# Mutating a minibinder against UPF0228 protein MA_0511

The target is UPF0228 protein MA_0511 from *Methanosarcina acetivorans*.

Target sequence: MSKINKEIAIFIVFLILVALWGLFVKVPVEETKTPDPESQVSGMTIQFKDGISESEVRTILQNCNMTRNYRMTYDNSSEDYYIMADKDNWSDIRRELVDEMKETNKKNWTVSTPAHVIRKEDYYVLPISGQAIKDEKFLAILDKYDIGVEKFLWCDISFLYSDGPLTYWIPKEDAIRIKNELEQNDNIFSVQFDYLFPPFDPTT

Starting minibinder sequence: GILLREYYTFTFPADPDGDDDLLTLFLELVQTRTGDETTVGITARAIVNGTEWDWDPDDVQVVNVFFLAGTDPDDIDMEIVAEFIVRRLRE

Co-folded model of the target and the binder:
Amino acid sequence: MSKINKEIAIFIVFLILVALWGLFVKVPVEETKTPDPESQVSGMTIQFKDGISESEVRTILQNCNMTRNYRMTYDNSSEDYYIMADKDNWSDIRRELVDEMKETNKKNWTVSTPAHVIRKEDYYVLPISGQAIKDEKFLAILDKYDIGVEKFLWCDISFLYSDGPLTYWIPKEDAIRIKNELEQNDNIFSVQFDYLFPPFDPTT
Amino acid sequence: GILLREYYTFTFPADPDGDDDLLTLFLELVQTRTGDETTVGITARAIVNGTEWDWDPDDVQVVNVFFLAGTDPDDIDMEIVAEFIVRRLRE
Repeated sequence: MSKINKEIAIFIVFLILVALWGLFVKVPVEETKTPDPESQVSGMTIQFKDGISESEVRTILQNCNMTRNYRMTYDNSSEDYYIMADKDNWSDIRRELVDEMKETNKKNWTVSTPAHVIRKEDYYVLPISGQAIKDEKFLAILDKYDIGVEKFLWCDISFLYSDGPLTYWIPKEDAIRIKNELEQNDNIFSVQFDYLFPPFDPTT
Repeated sequence: GILLREYYTFTFPADPDGDDDLLTLFLELVQTRTGDETTVGITARAIVNGTEWDWDPDDVQVVNVFFLAGTDPDDIDMEIVAEFIVRRLRE
């Protein structure tokens, strides 16, 4: 009768697996030191589409494992502006904006921040300066392509020591995971890391 | 309200041990007053082998740096802060 022999064999295999696990699970006691300064992220700045509410932002963050308690500041009053350019028109729009800025040599009053473009499925989001929105030549180019100027909404996250009020940090690999998860949301344009200067001392 | 807004540009090797690729930082420093307290923040836009006039959307990174409340912007060494930023981008 092999039924009892099978039960003993399964039990023996289980004991072997537990023993093998014990050989591989022996992990040295890890230091509790603060990580190197390059591995510390103290907060996040999140750019949202215009129109998202503070409660919607809180819900999005609650669905993400933030790994630590945080303070959230929602700001819908900033002077940060953007345009949305169809991917089909991007090369022409960019060339016209850049050519106009070079011709006038007055980059501070036109598109002084075209260095950051947020890529989405069918369009680019181009941050623009407050000087640009008052510039007649800039606006004429936008009118040519039927582009409106909109404002970013901002949310600042500061990670907390315990329940606060002191600012703290999370490991950079956790910050990267959180950024990647958040940027899957169609209402989020970008997640930027916030670094405290000076960083926390790695020997504490 | 905004008390100060300043702009800085720094250029570094994109790879400290690598070839001729350049990383250019465009920094915007903003000092803000809220009530009796002031704060300073820096937004850094980093471009590999580009300028503010000629760039590829995929070669741009943005990071932020903040300081303890009440920090005097005249006490900030912007070159030291730029090096601080570059080390985080090179990781």

All structures and mutational effects described here are computed, not measured by experiment.

## Mutant 1: Q61R/N64R/F66S

In summary, Q61R/N64R/F66S is predicted to be a large setback from the starting design, the first incumbent. In that design, binder Asn64, on strand 4, hydrogen-bonds to target Thr45, Gln192 and Asp194. Its backbone and that of binder Phe66 pair with target Phe193, Tyr195 and Phe197, while binder Gln61 has no consistent partner. The mutant cannot be placed reliably on the target. Disturbed strand pairing is a plausible cause, but no mutation can be singled out.

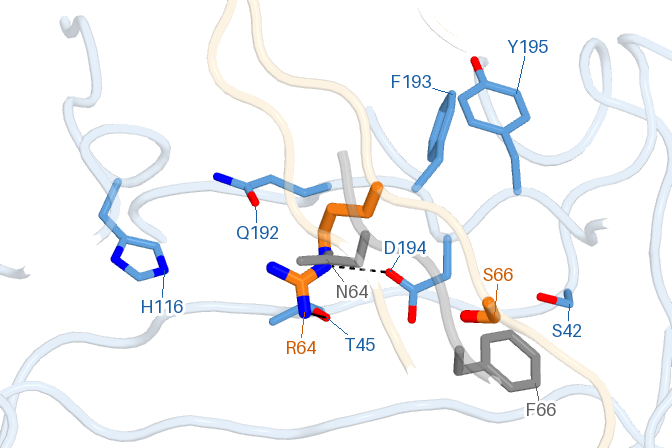
N64R/F66S near target Thr45, Gln192, Asp194 and Tyr195, with old side chains gray, new ones orange and target residues blue. In every panel, a dashed line is a polar contact in that particular model; the description keeps to bonds found in a majority of the models.

## Mutant 2: V65W/R88V

The V65W/R88V mutant is expected to bind far less tightly than the incumbent. Binder Val65, on strand 4, only grazes target Tyr195 and Phe197. Binder Arg88, on helix 1, lies against target Glu38 and Tyr195 and hydrogen-bonds to the backbone of Pro37. Tryptophan may crowd the paired strands, but without a dependable model of the complex the cause remains open.

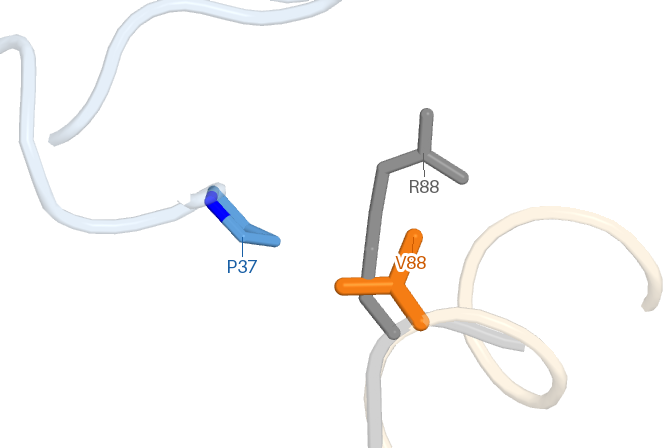
R88V near target Pro37, with the old binder superimposed on the new pose.

## Mutant 3: W55S/D58E

Predicted affinity after W55S/D58E stands below that of the incumbent. Trp55, in a binder loop, rests against target Trp90, Arg94, Ala115 and Val117, whereas serine merely brushes Arg94 and Pro114. Binder Glu58 preserves the salt bridge that aspartate makes with target Arg119. The binder also moves, and its Asn64 loses the hydrogen bond to target Thr45. Lost nonpolar contact may contribute, although neither mutation is tested alone.

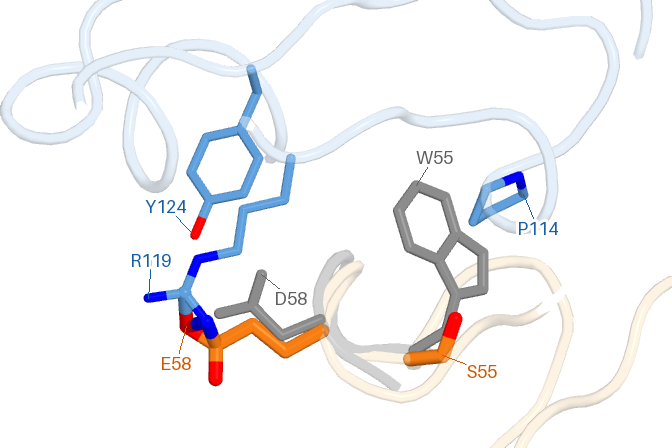
W55S/D58E near target Pro114, Arg119 and Tyr124, with the old binder superimposed on the new pose.

## Mutant 4: R88I

R88I leaves predicted binding about the same, so the incumbent stays. Isoleucine gives up the hydrogen bond to target Pro37 but retains contact with Glu38 and Tyr195 and a backbone hydrogen bond to Lys172. Although the binder repositions, this suggests that a hydrocarbon side chain can do much of the arginine's work.

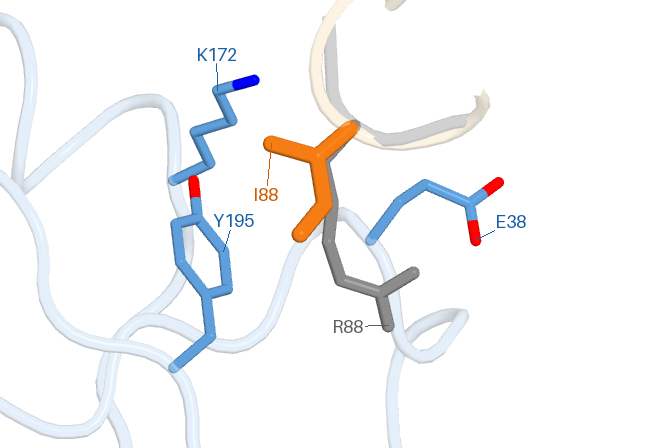
R88I near target Glu38, Lys172 and Tyr195, with the old binder superimposed on the new pose.

## Mutant 5: F66Y/R88W/E91N

F66Y/R88W/E91N amounts to a large predicted setback. It adds a hydroxyl on strand 4, puts a bulky ring on helix 1 and removes the charge with which binder Glu91 forms a salt bridge to target Lys172. No trustworthy arrangement of the complex emerges, so contacts cannot show which change does the harm.

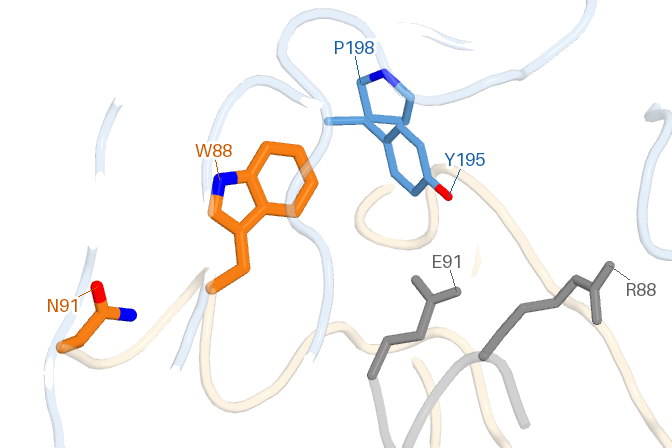
R88W/E91N near target Tyr195 and Pro198, with the old binder superimposed on the new pose.

## Mutant 6: F66I

The F66I mutant is expected to bind less tightly than the incumbent. Like phenylalanine, binder Ile66 touches target Asp194 and pairs through its backbone with Tyr195 and Phe197, so local contacts do not explain the decline. Farther away, binder Arg88 and Glu91 lose their bonds to target Lys172, which may outweigh new contacts made by binder Arg45.

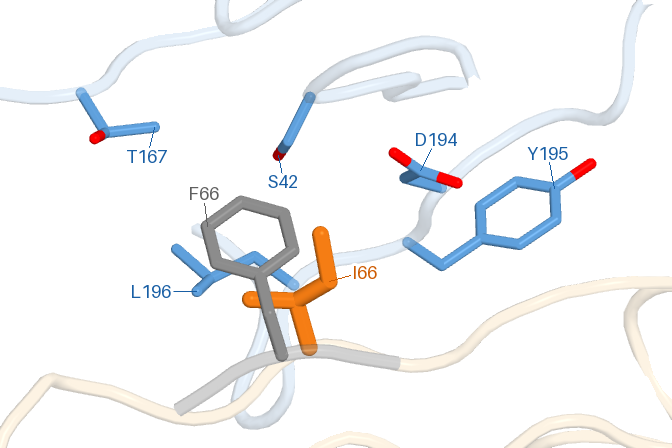
F66I beside target Asp194, Tyr195 and Leu196.

## Mutant 7: W53D/W55V/N64R

Computed affinity after W53D/W55V/N64R falls far below that of the incumbent. In the binder loop, Asp53 gives up tryptophan's contacts with target Val98 and Met101, and Val55 settles against target Pro114 and Ala115 as the binder shifts. Binder Arg64 keeps the backbone pairing and reaches target Trp154, but its hydrogen bond to Gln192 is no longer accompanied by those to Thr45 and Asp194. Arginine may be too long for this polar site, though the loop mutations could also contribute.

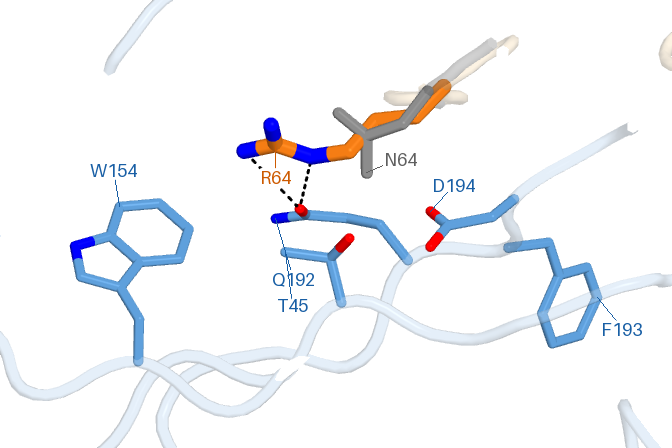
N64R among target Thr45, Trp154, Gln192 and Asp194.

## Mutant 8: W55V/F66I/I80A

W55V/F66I/I80A makes predicted binding slightly better, and this mutant becomes the incumbent. Binder Val55 trades tryptophan's broad footprint for target Pro114 and Ala115. Binder Ile66 keeps the strand pairing and meets target Leu196, while Ala80, on helix 1, largely withdraws from target Phe197.

As the binder resettles, its Trp53 leaves target Val98 and Met101, and the backbone of its Glu52 gains hydrogen bonds to target Thr113 and Ala115. These bonds may compensate for the smaller side chains. Since F66I alone is unfavorable, the gain appears to depend on one or both accompanying mutations.

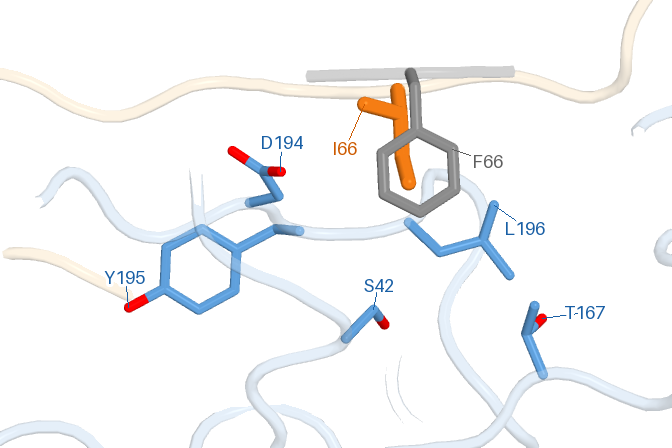
F66I near target Ser42, Asp194, Tyr195 and Leu196.

## Mutant 9: D56Y/I66Y/A80V

The prediction for D56Y/I66Y/A80V is a slight setback. Binder loop position 56 exchanges a salt bridge with target Arg119 for contact with Trp90 and Arg94. Binder Tyr66 reaches target Phe14, Leu17 and Val18, and binder Val80 restores contact with target Phe197. However, the binder moves and its Glu52 loses its backbone hydrogen bonds. The added contact surface apparently does not repay the lost polar interactions.

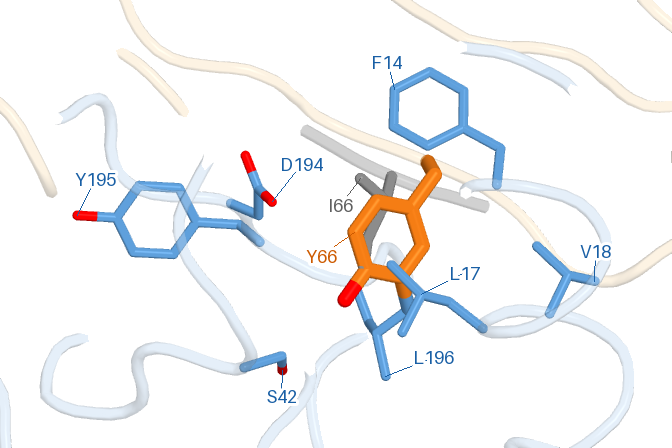
I66Y with target Phe14, Leu17, Val18 and Asp194 through Leu196.

## Mutant 10: E52G/W53D/I66Q

The E52G/W53D/I66Q mutant is predicted to bind far less tightly than the incumbent. Binder Gly52 loses glutamate's hold on target Thr113 and Ala115, and position 53 moves from target Thr113 and Pro114 to Arg94. Binder Gln66 adds hydrogen bonds to target Ser42 and Asp194, but the salt bridge from binder Asp58 to target Arg119 disappears. Flexible glycine may loosen the loop, although its effect is not isolated.

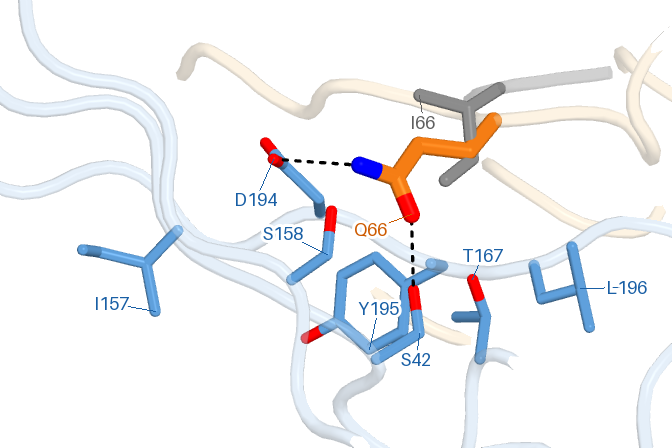
I66Q near target Ser42, Asp194 and Leu196.

## Mutant 11: A80W

Modelled affinity after A80W stands below that of the incumbent. Binder Ala80 scarcely reaches target Phe197, whereas tryptophan lies against it. Such aromatic contact is often favorable, and nothing else changes at the interface, so the contacts do not explain the loss. The large ring may be awkward to accommodate on this part of helix 1.

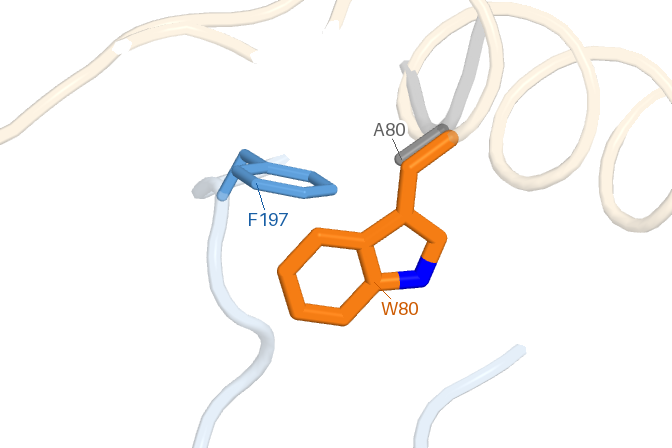
A80W beside target Phe197.

## Mutant 12: N64R/L68P

N64R/L68P makes predicted binding much worse. Binder Arg64 keeps the backbone pairing and the hydrogen bond to target Thr45. It forms a salt bridge with target Asp194 but no longer hydrogen-bonds to Gln192. Binder Pro68, in the loop after strand 4, skims target Leu196 and Phe197, where leucine has no lasting contact. Arg64 again accompanies a large loss, suggesting that asparagine's compact amide suits this site better than a complementary charge.

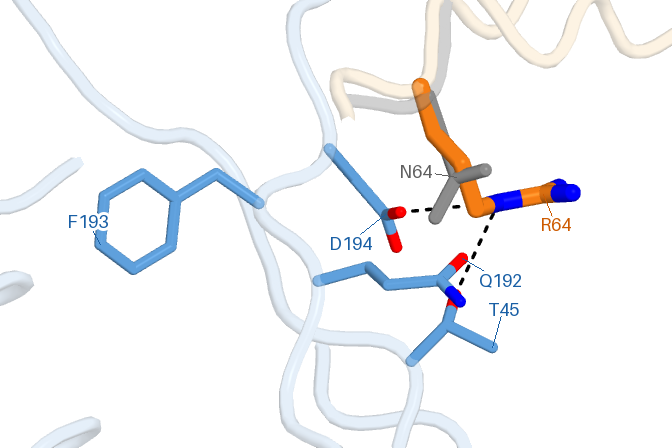
N64R with target Thr45, Gln192, Phe193 and Asp194.

## Mutant 13: W53D

In summary, W53D is a predicted improvement, and it is carried into the incumbent. Binder Trp53 leans on target Thr113 and Pro114, while aspartate hardly touches them. No new contact accounts for the gain, but a small, charged residue may better suit this loop in its present arrangement. The same mutation occurs in mutants 7 and 10, showing how a useful change can be hidden by its companions or its background.

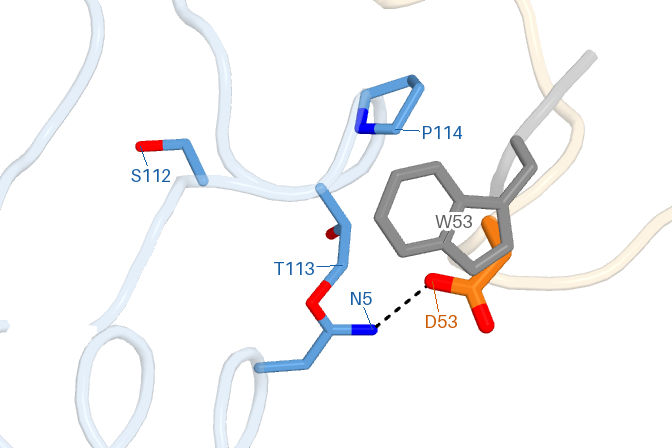
W53D near target Ser112, Thr113 and Pro114.

## Mutant 14: L68P/R88I/E91S

The L68P/R88I/E91S mutant is expected to bind about as well as the incumbent and is not retained. Binder Pro68 stays at the edge of the interface. Binder Ile88 keeps contact with target Glu38 and Tyr195 without arginine's hydrogen bonds, and binder Ser91 replaces the salt bridge to target Lys172 with a hydrogen bond. The apparent tolerance of proline here points to N64R as the likelier problem in mutant 12.

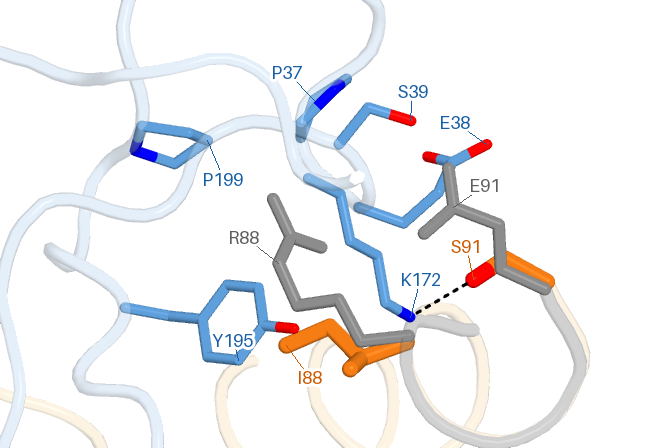
R88I/E91S near target Pro37, Glu38, Lys172 and Tyr195.

## Mutant 15: G41K/R88I

Predicted affinity after G41K/R88I stands above that of the incumbent, and both mutations are kept. Binder Gly41, on strand 3, has no stable target partner, whereas lysine hydrogen-bonds to target Thr45 and forms a salt bridge with Asp156. Binder Ile88 again sits against target Glu38 and Tyr195, and binder Phe84 gains contact with target Pro37. Because R88I is neutral in mutant 4, the long, positively charged lysine is the likelier source of the gain, though it is not tested alone.

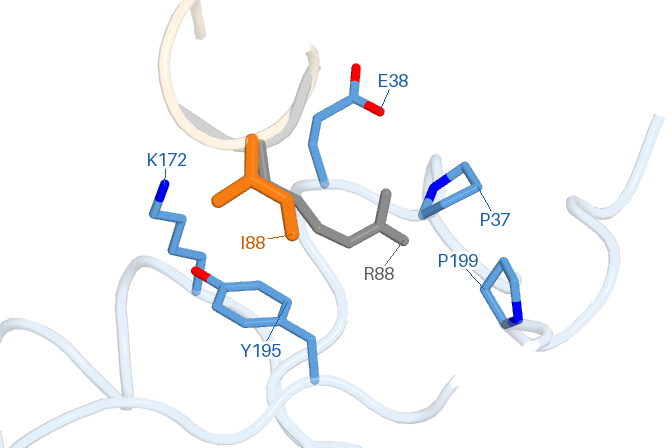
R88I near target Pro37, Glu38, Tyr195 and Pro199.

## The resulting design

The best design overall is mutant 15, which carries G41K/W53D/W55V/F66I/I80A/R88I relative to the start. It is predicted to bind far better than the starting design, and its interface is modelled with confidence.

Final sequence: GILLREYYTFTFPADPDGDDDLLTLFLELVQTRTGDETTVKITARAIVNGTEDDVDPDDVQVVNVIFLAGTDPDDIDMEAVAEFIVRILRE

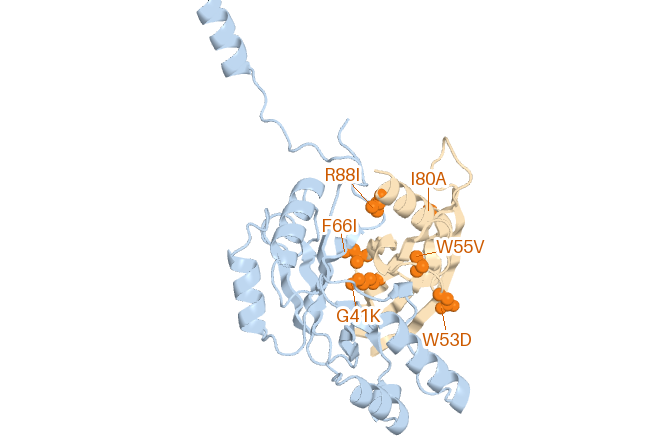
The final complex, with the target pale blue, the binder pale orange and side chains that differ from the start as orange spheres.

## What this target wants from a binder

The predictions favor a binder strand whose backbone pairs with target Phe193, Tyr195 and Phe197, with binder Asn64 hydrogen-bonding to target Thr45, Gln192 and Asp194. Nonpolar binder residues, including Val63, Val65, Phe67, Val81 and Phe84, cover the target's Tyr195 and Phe197. Binder position 88 accepts arginine or isoleucine, while the value of Ile66 depends on context.

Around this core, the favored design matches charges: binder Lys41 with target Asp156, binder Asp58 with target Arg119, binder Arg87 with target Glu38, and binder Glu91 with target Lys172. Its loop holds Glu52 and Val55 against target Thr113 through Ala115, and in that arrangement aspartate is preferred to tryptophan at binder position 53.

The predictions argue against tryptophan at binder position 80 and, less directly, arginine at 64. Binder Gly52, Ser55, Trp65 and polar replacements at 66 also warrant caution, although they appear only in combination with other mutations.